# Nanobody substitutions against a Blautia DUF5659 domain-containing protein

Target, possibly a single domain of the protein: MQKKFQKAGLIKMNDLKLNKELYKYEDIILVTKVFSHLALIEVEEDNNYWKCRFKNCRYNTEQTELEFENYLIDYINSKGRKNDHL

Starting nanobody, numbered sequentially along the chain: QVQLQESGGGLVQPGGSLRLSCTASESLSNILIMGWYRQISGKERELVARIFIPDSLTDYSDSVKGRFTITRDNTKNTVYLQMNSLKRGDTAVYYCNARVFTGGEYQEIWGQGTQVTVSS

Predicted structure:
């Protein structure tokens, strides 16, 4: 109940879930280092996702997660050249 | 607020070189990505080159690979675009762009643009 209550009604959720089909671990780890001055980011493996937990965010957590993901997407696009983004 | 100042544009003959500079009003340590876009008359702005900070990954459009090089000098808060072997098709207004996360906000900042003209 305690964990379900935290997930269902009083959830303190700081996890960003990145689909393993779209994101590689090595790229995520590199970007966590880029963002180390903005947050402590812990990465855990799940069946389908890389779970990124943002701790000690210097600024708003939600905005930091958004910018982290945007940076990661831009980084991956620059490495791959051919990306399925428009 | 972060401001960007470009310089180094001008008129040059085909085959010539120019070096563009973009100086940020704040330390590059506050900048995530910095780069150059260009707008050819009648077209949308397009990526020319960008550098990811701090790991220095660089990205170039296919049309400039091997001819243009983006570099940075953190001591001057400046990013450079060395443009060699210029072609008439490189004629455009060149804009510096920065993506920053500072003051609790994500911001995308553009410079005022500098004209590069490659003509016979």
């Amino acid at each position: 109940m305690q964990k379900k209550f935290q997930k269902a009604g009083l959830i303190k959720m700081n996890d960003l879930k990145l689909n393993k089909e779209l994101y590689k671990y090595e790229d995520i780890i590199l970007v966590t280092k880029v963002f180390s001055h903005l947050a402590l980011i812990e990465v855990e493996e799940d069946n389908n996702y890389w779970k990124c937990r943002f701790k000690n965010c210097r600024y708003n957590t939600e905005q930091t997660e958004l910018e982290f993901e945007n940076y990661l997407i831009d980084y991956i696009n620059s490495k791959g050249r051919k990306n399925d983004h428009l | 607020q972060v401001q960007l100042q470009e310089s180094g544009g001008g008129l040059v003959q085909p085959g010539g070189s120019l070096r563009l500079s973009c100086t940020a009003s704040e330390s590059l340590s506050n900048i995530l990505i910095m780069g150059w876009y260009r707008q050819i008359s009648g077209k949308e702005r397009e990526l020319v080159a960008r550098i990811f900070i701090p790991d220095s990954l660089t990205d170039y459009s296919d049309s400039v690979k091997g001819r243009f090089t983006i570099t940075r000098d953190n001591t001057k808060n400046t990013v450079y675009l060395q443009m060699n072997s210029l072609k008439r098709g490189d004629t455009a207004v060149y804009y510096c762009n920065a993506r920053v996360f500072t003051g609790g906000e994500y911001q995308e900042i553009w410079g005022q643009g500098t004209q590069v003209t490659v003509s016979s």

Every structure here is predicted, and every binding outcome is computed from those structures, not measured.

## 1. F52Y/L57R

The starting nanobody is the first parent sequence, and its placement on the target is too uncertain to assign contacts. In its CDR2, F52Y adds a hydroxyl and L57R a positive charge. Good idea or bad idea for binding?

Result: Bad idea; predicted binding drops. The variant has no reliable placement either, so contacts offer no explanation. Neither substitution is kept.

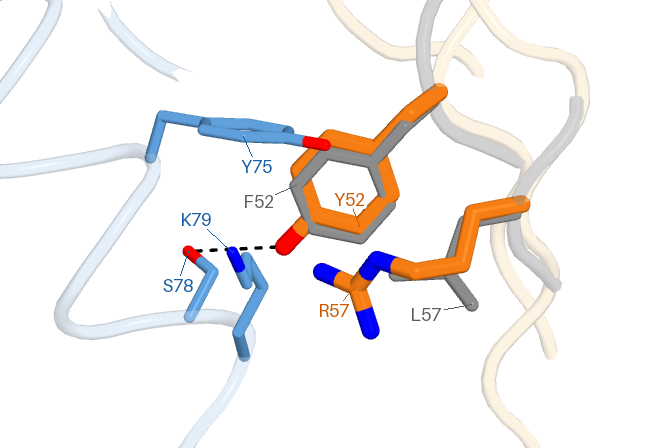
F52Y/L57R near target Y75, S78 and K79, with the parent laid onto the variant's pose, old side chains gray, new ones orange and target residues blue. Throughout, dashed lines are the polar contacts of just the one model drawn; only those that persist from model to model count as bonds in the text.

## 2. F52M

F52M replaces the same CDR2 ring, its contacts still unknown, with a flexible hydrophobic chain. In which direction does affinity shift?

Result: Downward; predicted affinity drops, and the parent stays. The pose remains uncertain, so a preference for the ring is only a guess.

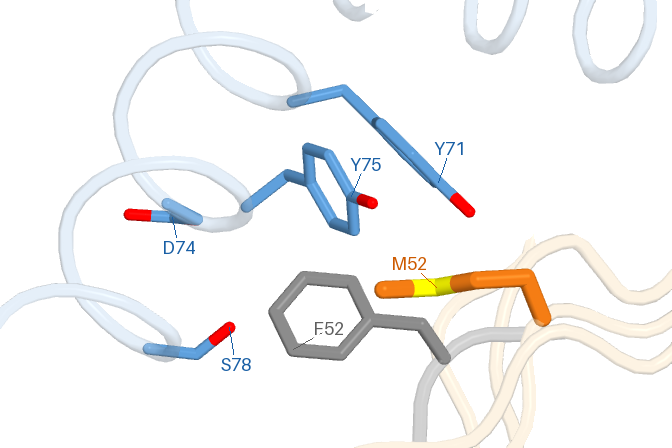
F52M beside target Y71, D74, Y75 and S78.

## 3. D59R/R99S

D59R reverses a charge in CDR2, and R99S removes one from CDR3. Neither original residue has dependable contacts. Is this variant likely to gain or lose affinity?

Result: Likely to lose it, by prediction. Without a trustworthy pose the cause is unclear, and both substitutions are dropped.

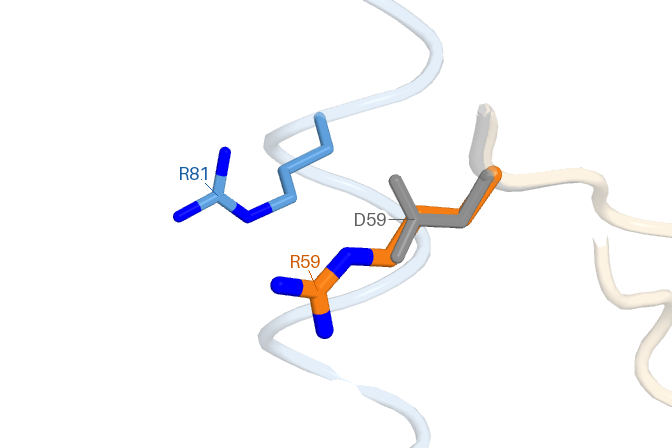
D59R near target R81, with the parent laid onto the variant's pose.

## 4. V100T/Y106R

In CDR3, where contacts are likewise undefined, V100T makes a branched side chain polar and Y106R trades a ring for a positive charge. Is this a weaker or stronger partner for the target?

Result: Far stronger, the prediction suggests, and it becomes the parent sequence. The nanobody now has a credible pose, with R106 resting against the helical target residue E67 and forming a salt bridge to it. T100 makes no lasting contact. The charge pair plausibly helps settle the loop, but neither substitution is tested alone.

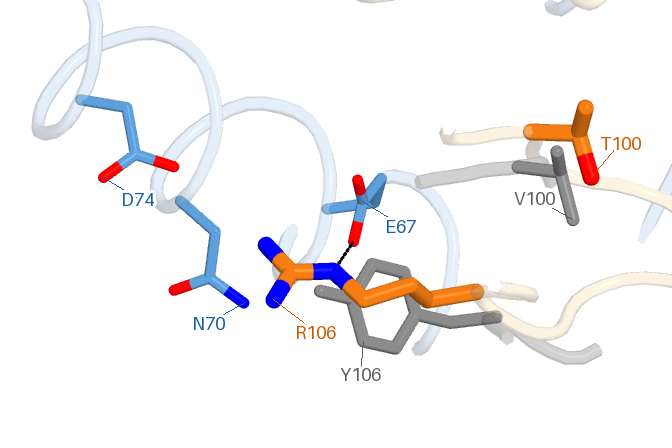
V100T/Y106R with target E67, N70 and D74.

## 5. S56D

S56D puts a negative charge on a CDR2 residue that has no consistent contact with the target. Would we regret ordering it?

Result: No, modelled binding improves, and S56D joins the parent sequence. D56 also stays clear of the target, so contacts do not explain the gain. An effect on loop shape or overall charge is possible.

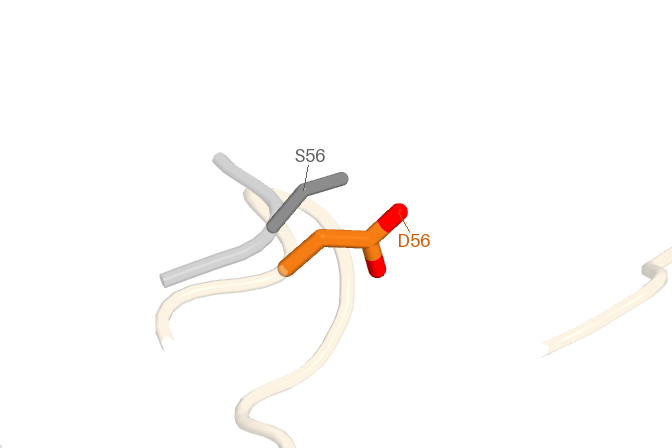
S56D, with no target residue near enough to draw.

## 6. F52S

In the current parent, the CDR2 ring of F52 lies against target Y71, D74, Y75 and S78, along one face of a helix. Is F52S, which leaves a small polar side chain, a good idea or a bad one?

Result: A bad one; computed binding falls sharply and the pose becomes unreliable. Serine presumably cannot cover the surface that the ring buries beside the target's tyrosines. F52 stays.

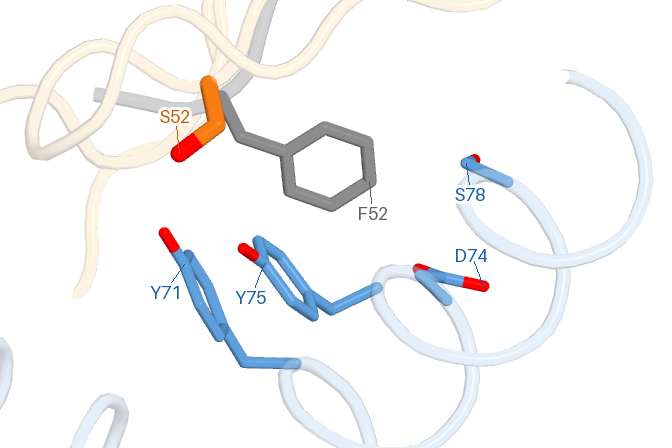
F52S laid onto the parent's pose, with target Y71, D74, Y75 and S78.

## 7. F101V

F101 reaches from CDR3 to target L38, Y59, Q63, T64 and E67. F101V keeps the position hydrophobic but makes it smaller. Which way does affinity move?

Result: Steeply downward, in the model, so F101 is retained. Valine reaches only target L38 and E67, and nanobody L32 also loses touch with E67. Hydrophobicity alone seems insufficient at a site that spans two helical stretches and a loop.

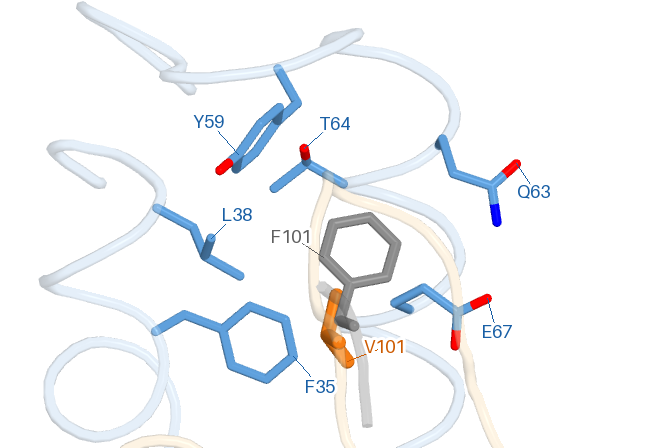
F101V among target F35, L38, Y59, Q63, T64 and E67.

## 8. L32F/R106S

L32 in CDR1 sits against target F35, E67 and Y71, while R106 in CDR3 pairs with E67. L32F enlarges the first, and R106S shortens and neutralizes the second. Should we expect affinity to be gained or lost?

Result: Neither; predicted affinity roughly holds, and the parent is unchanged. F32 adds target V34, S106 hydrogen-bonds to E67, and nanobody R99 takes up a salt bridge with E67. Meanwhile nanobody I53 loses its backbone hydrogen bond to target Y71, and F101 leaves target Y59. Gains and losses may cancel, and E67 can apparently accept other partners.

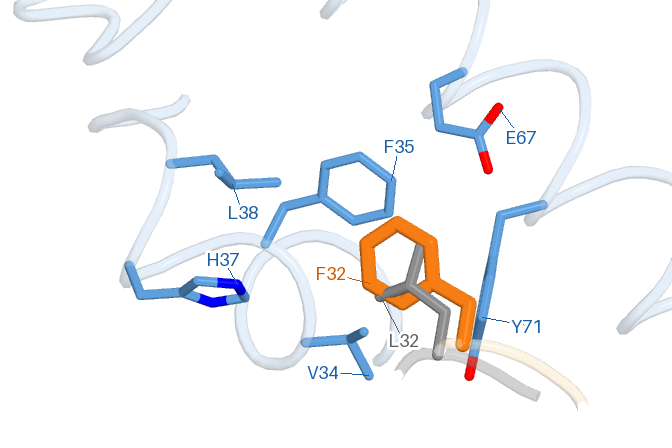
L32F with target V34, F35, H37, L38, E67 and Y71.

## 9. L57T/G104I

L57 in CDR2 rests on target Y75, S78 and K79, and G104 in CDR3 grazes target Y59 and Q63. Do the shorter L57T and bulkier G104I make a weaker or stronger partner?

Result: Much weaker, as modelled, with no dependable pose, and both are discarded. Threonine may cover the helix poorly, or isoleucine may hinder a turn that needs glycine. This variant cannot separate the two.

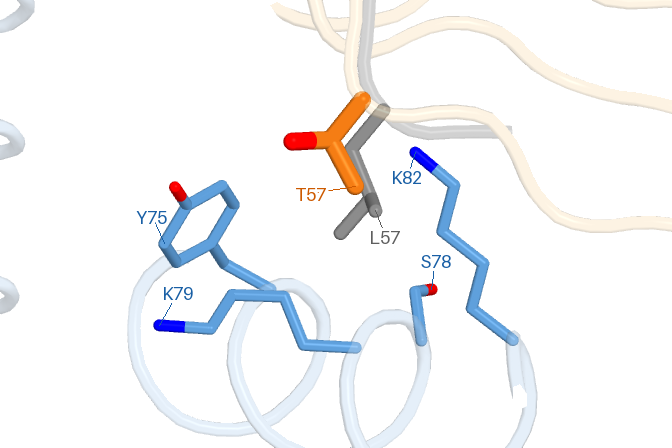
L57T near target Y75, S78, K79 and K82.

## 10. T58E/F101Q

T58E places an acid at a CDR2 position that brushes target K82. F101Q puts an amide in place of the CDR3 ring spanning target L38, Y59, Q63, T64 and E67. Is this an order we would regret?

Result: Probably; predicted binding is far worse, so the parent stands. E58 still only brushes K82, with no salt bridge. Q101 touches target F35, L38 and E67 and makes a backbone hydrogen bond to H37, but gives up Y59, Q63 and T64. Nanobody E105 picks up Q63, while L32 and R106 no longer lie against E67. Given F101V, the missing ring is the likelier cause.

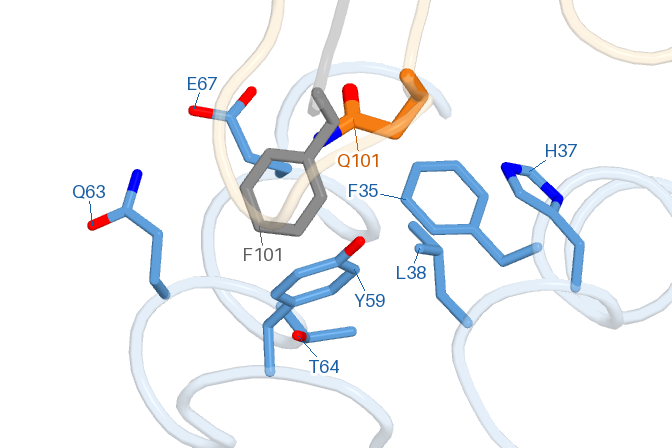
F101Q among target F35, H37, L38, Y59, Q63, T64 and E67.

## 11. G103R

G103 in CDR3 makes a backbone hydrogen bond to Y59, in a target loop. G103R adds a long, charged side chain. Good idea or bad?

Result: Bad; computed binding drops, and glycine is kept. R103 only skims target Y59, without the hydrogen bond. Glycine probably allows a backbone shape or close approach that arginine does not.

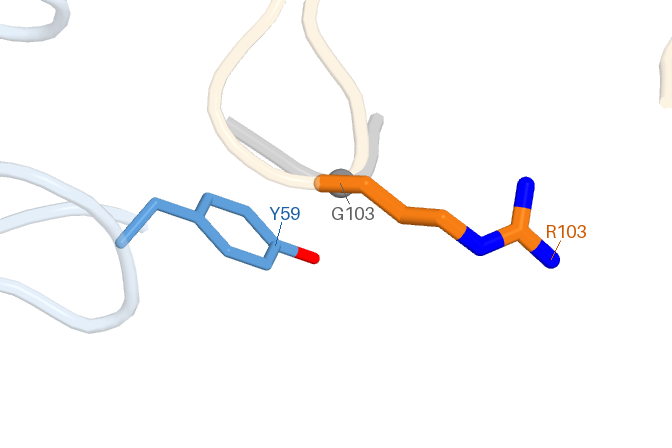
G103R beside target Y59.

## 12. P54A

P54 in CDR2 leans on target V34. P54A removes the ring that constrains its backbone. Where do we predict affinity goes?

Result: Upward; predicted affinity rises, and P54A enters the parent sequence. A54 keeps target V34, adds L30 and Y71, and makes a backbone hydrogen bond to Y71. Nanobody L32 gains a backbone hydrogen bond to Y71 too, though it leaves E67. Removing proline frees a backbone NH and may let the loop settle closer to this hydrophobic patch.

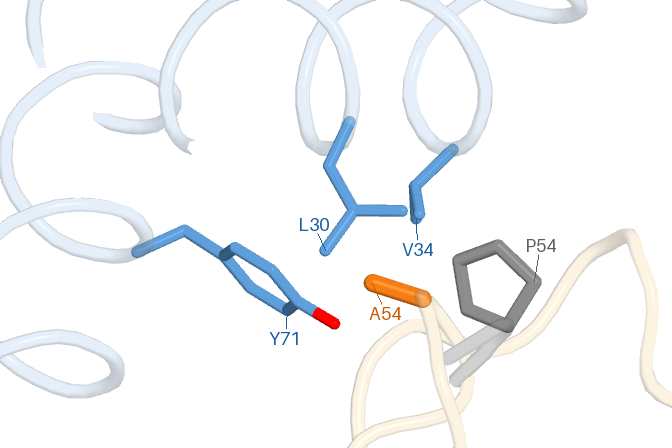
P54A with target L30, V34 and Y71, the parent laid onto the variant's pose.

## 13. S29N/L32I

In CDR1, S29 lightly touches target V34 and H37, while L32 contacts F35 and Y71 and hydrogen-bonds to Y71 through its backbone. S29N adds an amide, and L32I moves a branch nearer the backbone. Is a gain or a loss of affinity more likely?

Result: A large predicted loss, and neither is carried forward. N29 grazes only H37. I32 keeps its hold on Y71 but trades F35 for V34 and E67, and nanobody A54 loses V34. Poorer cover of target F35 may matter, although S29N could also be responsible.

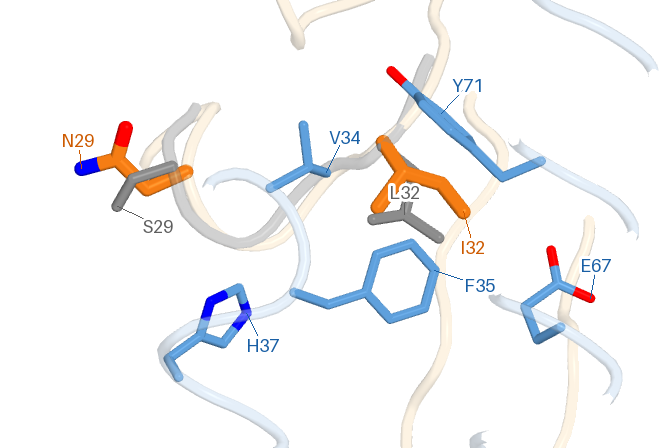
S29N/L32I with target V34, F35, H37, E67 and Y71.

## 14. S29H/D55W

S29H puts a ring on the CDR1 serine that skims target V34 and H37. D55W puts a larger one in CDR2, where aspartate touches target L30 and Y75 and hydrogen-bonds to Y75. Weaker partner or stronger?

Result: Far weaker, according to the model, and the parent remains. H29 has no regular contact. W55 spreads over target L30, V34, Y71 and Y75 but lacks the hydrogen bond. Nanobody L32 shifts from target F35 to E67, and both L32 and A54 lose their backbone hydrogen bonds to Y71. Tryptophan may wedge the loops out of position, though its effect is not isolated.

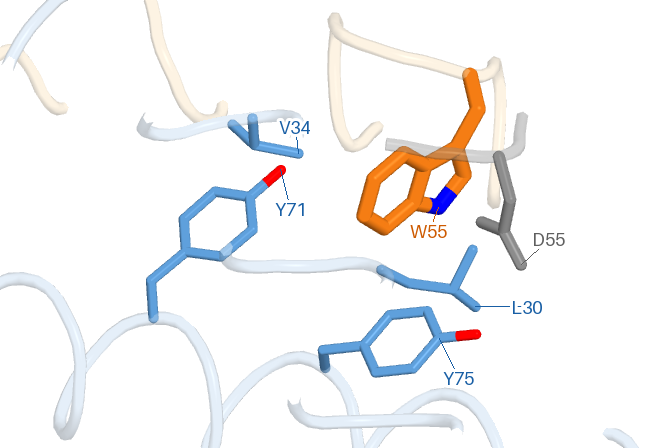
D55W against target L30, V34, Y71 and Y75.

## 15. R99H

R99 in CDR3 forms a salt bridge with target D74. R99H supplies a shorter, mostly neutral ring. Would ordering it be cause for regret?

Result: Probably; modelled binding gets worse, so R99 stays. H99 has no persistent target contact, and nanobody A54 slips off target V34. The lost salt bridge is a candidate cause, but this variant changes shape as well as charge.

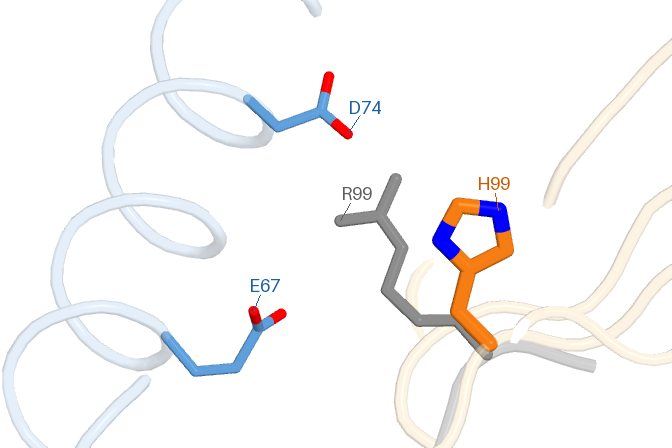
R99H near target E67 and D74.

## 16. S29F/F52S

S29F adds an aromatic ring in CDR1, at the edge of target V34 and H37. F52S removes the CDR2 ring lying along target Y71, D74, Y75 and S78. Is the exchange a good or bad idea?

Result: Bad; predicted binding drops heavily, the pose is no longer credible, and the pair is rejected. F52S does much the same alone, so it could account for the loss. F29 shows no sign of compensating.

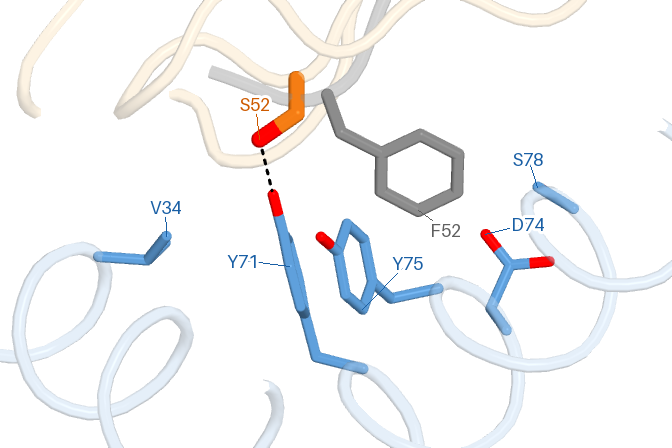
F52S with target V34, Y71, D74, Y75 and S78.

## 17. I33S/F101K

I33 in CDR1 rests against target Y71, and F101 in CDR3 meets target L38, Y59, Q63, T64 and E67. I33S makes one small and polar, and F101K makes the other positive. In which direction does affinity go?

Result: Far downward, as computed, leaving the parent in place. S33 disengages, and K101 touches only target H37, forming no salt bridge with E67. Nanobody L32 and A54 lose their backbone hydrogen bonds to Y71, and A54 no longer rests on it. Both hydrophobic sites seem weakened, in unknown proportions.

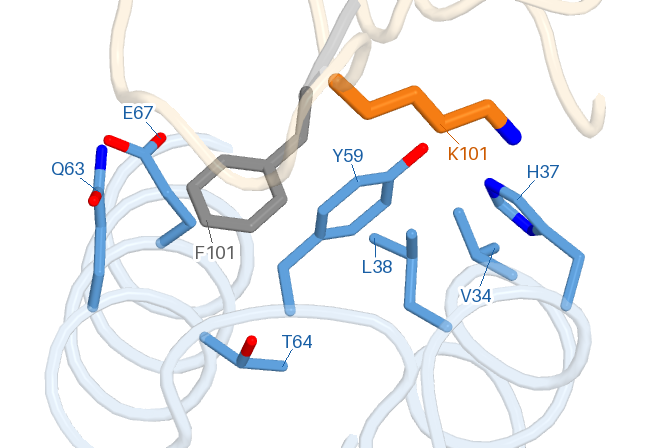
F101K with target V34, H37, L38, Y59, Q63, T64 and E67.

## 18. R99I

R99I replaces the CDR3 arginine that pairs with target D74, this time with a branched hydrophobic residue. Is affinity likely to rise or fall?

Result: Neither; predicted affinity is about the same, and the parent keeps R99. Like histidine, isoleucine makes no lasting target contact, and nanobody A54 again loses target V34. The salt bridge therefore looks dispensable, and contacts do not explain why histidine fares worse. Isoleucine may simply suit the nanobody's own structure better.

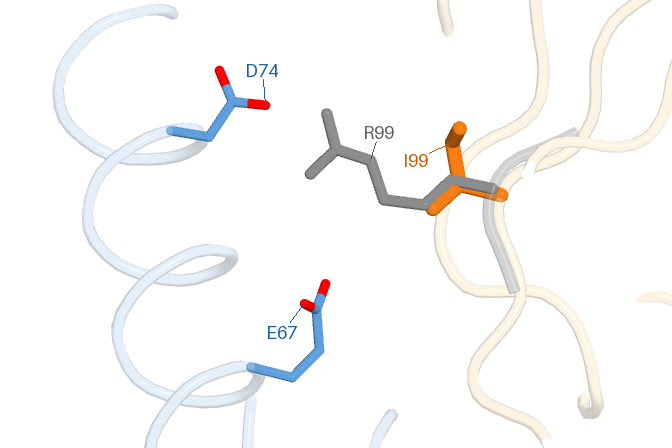
R99I near target E67 and D74.

## 19. I53R/A54V

In CDR2, I53 grazes target V34 and Y71, while A54 contacts L30, V34 and Y71, with a backbone hydrogen bond to Y71. I53R adds length and charge, and A54V adds bulk. Is the variant a weaker or stronger partner?

Result: Apparently neither, in the prediction, so it is not adopted. R53 settles against V34 and makes a backbone hydrogen bond to Y71. V54 keeps alanine's contacts and adds target Y75, but nanobody D55 loses target L30. The loop seems to redistribute its contacts with no net benefit.

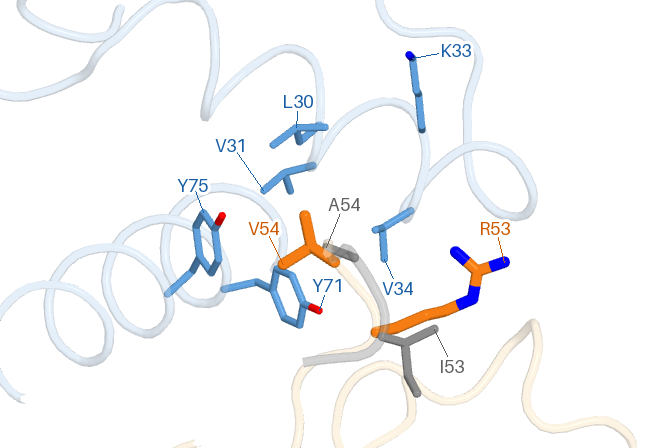
I53R/A54V with target L30, V31, K33, V34, Y71 and Y75.

## What the predictions favor

The best design carries P54A/S56D/V100T/Y106R. Its modelled interface is confident, and its predicted binding is far better than the starting nanobody's.

Final sequence: QVQLQESGGGLVQPGGSLRLSCTASESLSNILIMGWYRQISGKERELVARIFIADDLTDYSDSVKGRFTITRDNTKNTVYLQMNSLKRGDTAVYYCNARTFTGGERQEIWGQGTQVTVSS

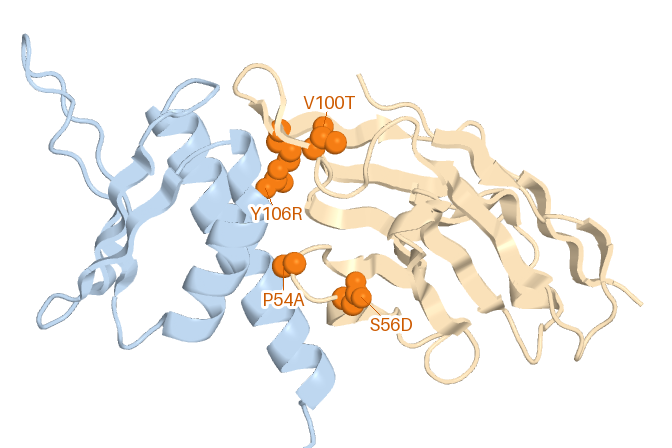
The final complex, with the target pale blue, the nanobody pale orange and side chains that differ from the start as orange spheres.

The predictions favor phenylalanine at two nanobody positions: F52 along the helix bearing target Y71 and Y75, and F101 between target L38 and the stretch from Y59 to E67. Around target Y71 they favor hydrophobic residues at nanobody positions 32 and 33, and a small residue such as alanine, in place of proline, at 54. Backbone hydrogen bonds from L32 and A54 to Y71 accompany that arrangement.

The favored design also keeps nanobody N30 against target H37, D55 hydrogen-bonded to Y75, L57 along Y75, S78 and K79, and G103 for a close approach to target Y59. Its charges complement the target's: R106 meets E67, R50 and R99 meet D74, and D59 meets R81. The bridges from R99 and R106 look replaceable, while those from R50 and D59 are never tested alone. D56 is favored without touching the target.

The predictions argue against shrinking F52 or F101, putting arginine at 103 or putting histidine at 99. Less certainly, because the evidence comes from paired substitutions, they discourage polar residues at 33, 57 and 101, and larger ones at 29, 55 and 104. Extra contacts alone bring no assured gain in predicted binding, especially when they displace the loops around target Y71.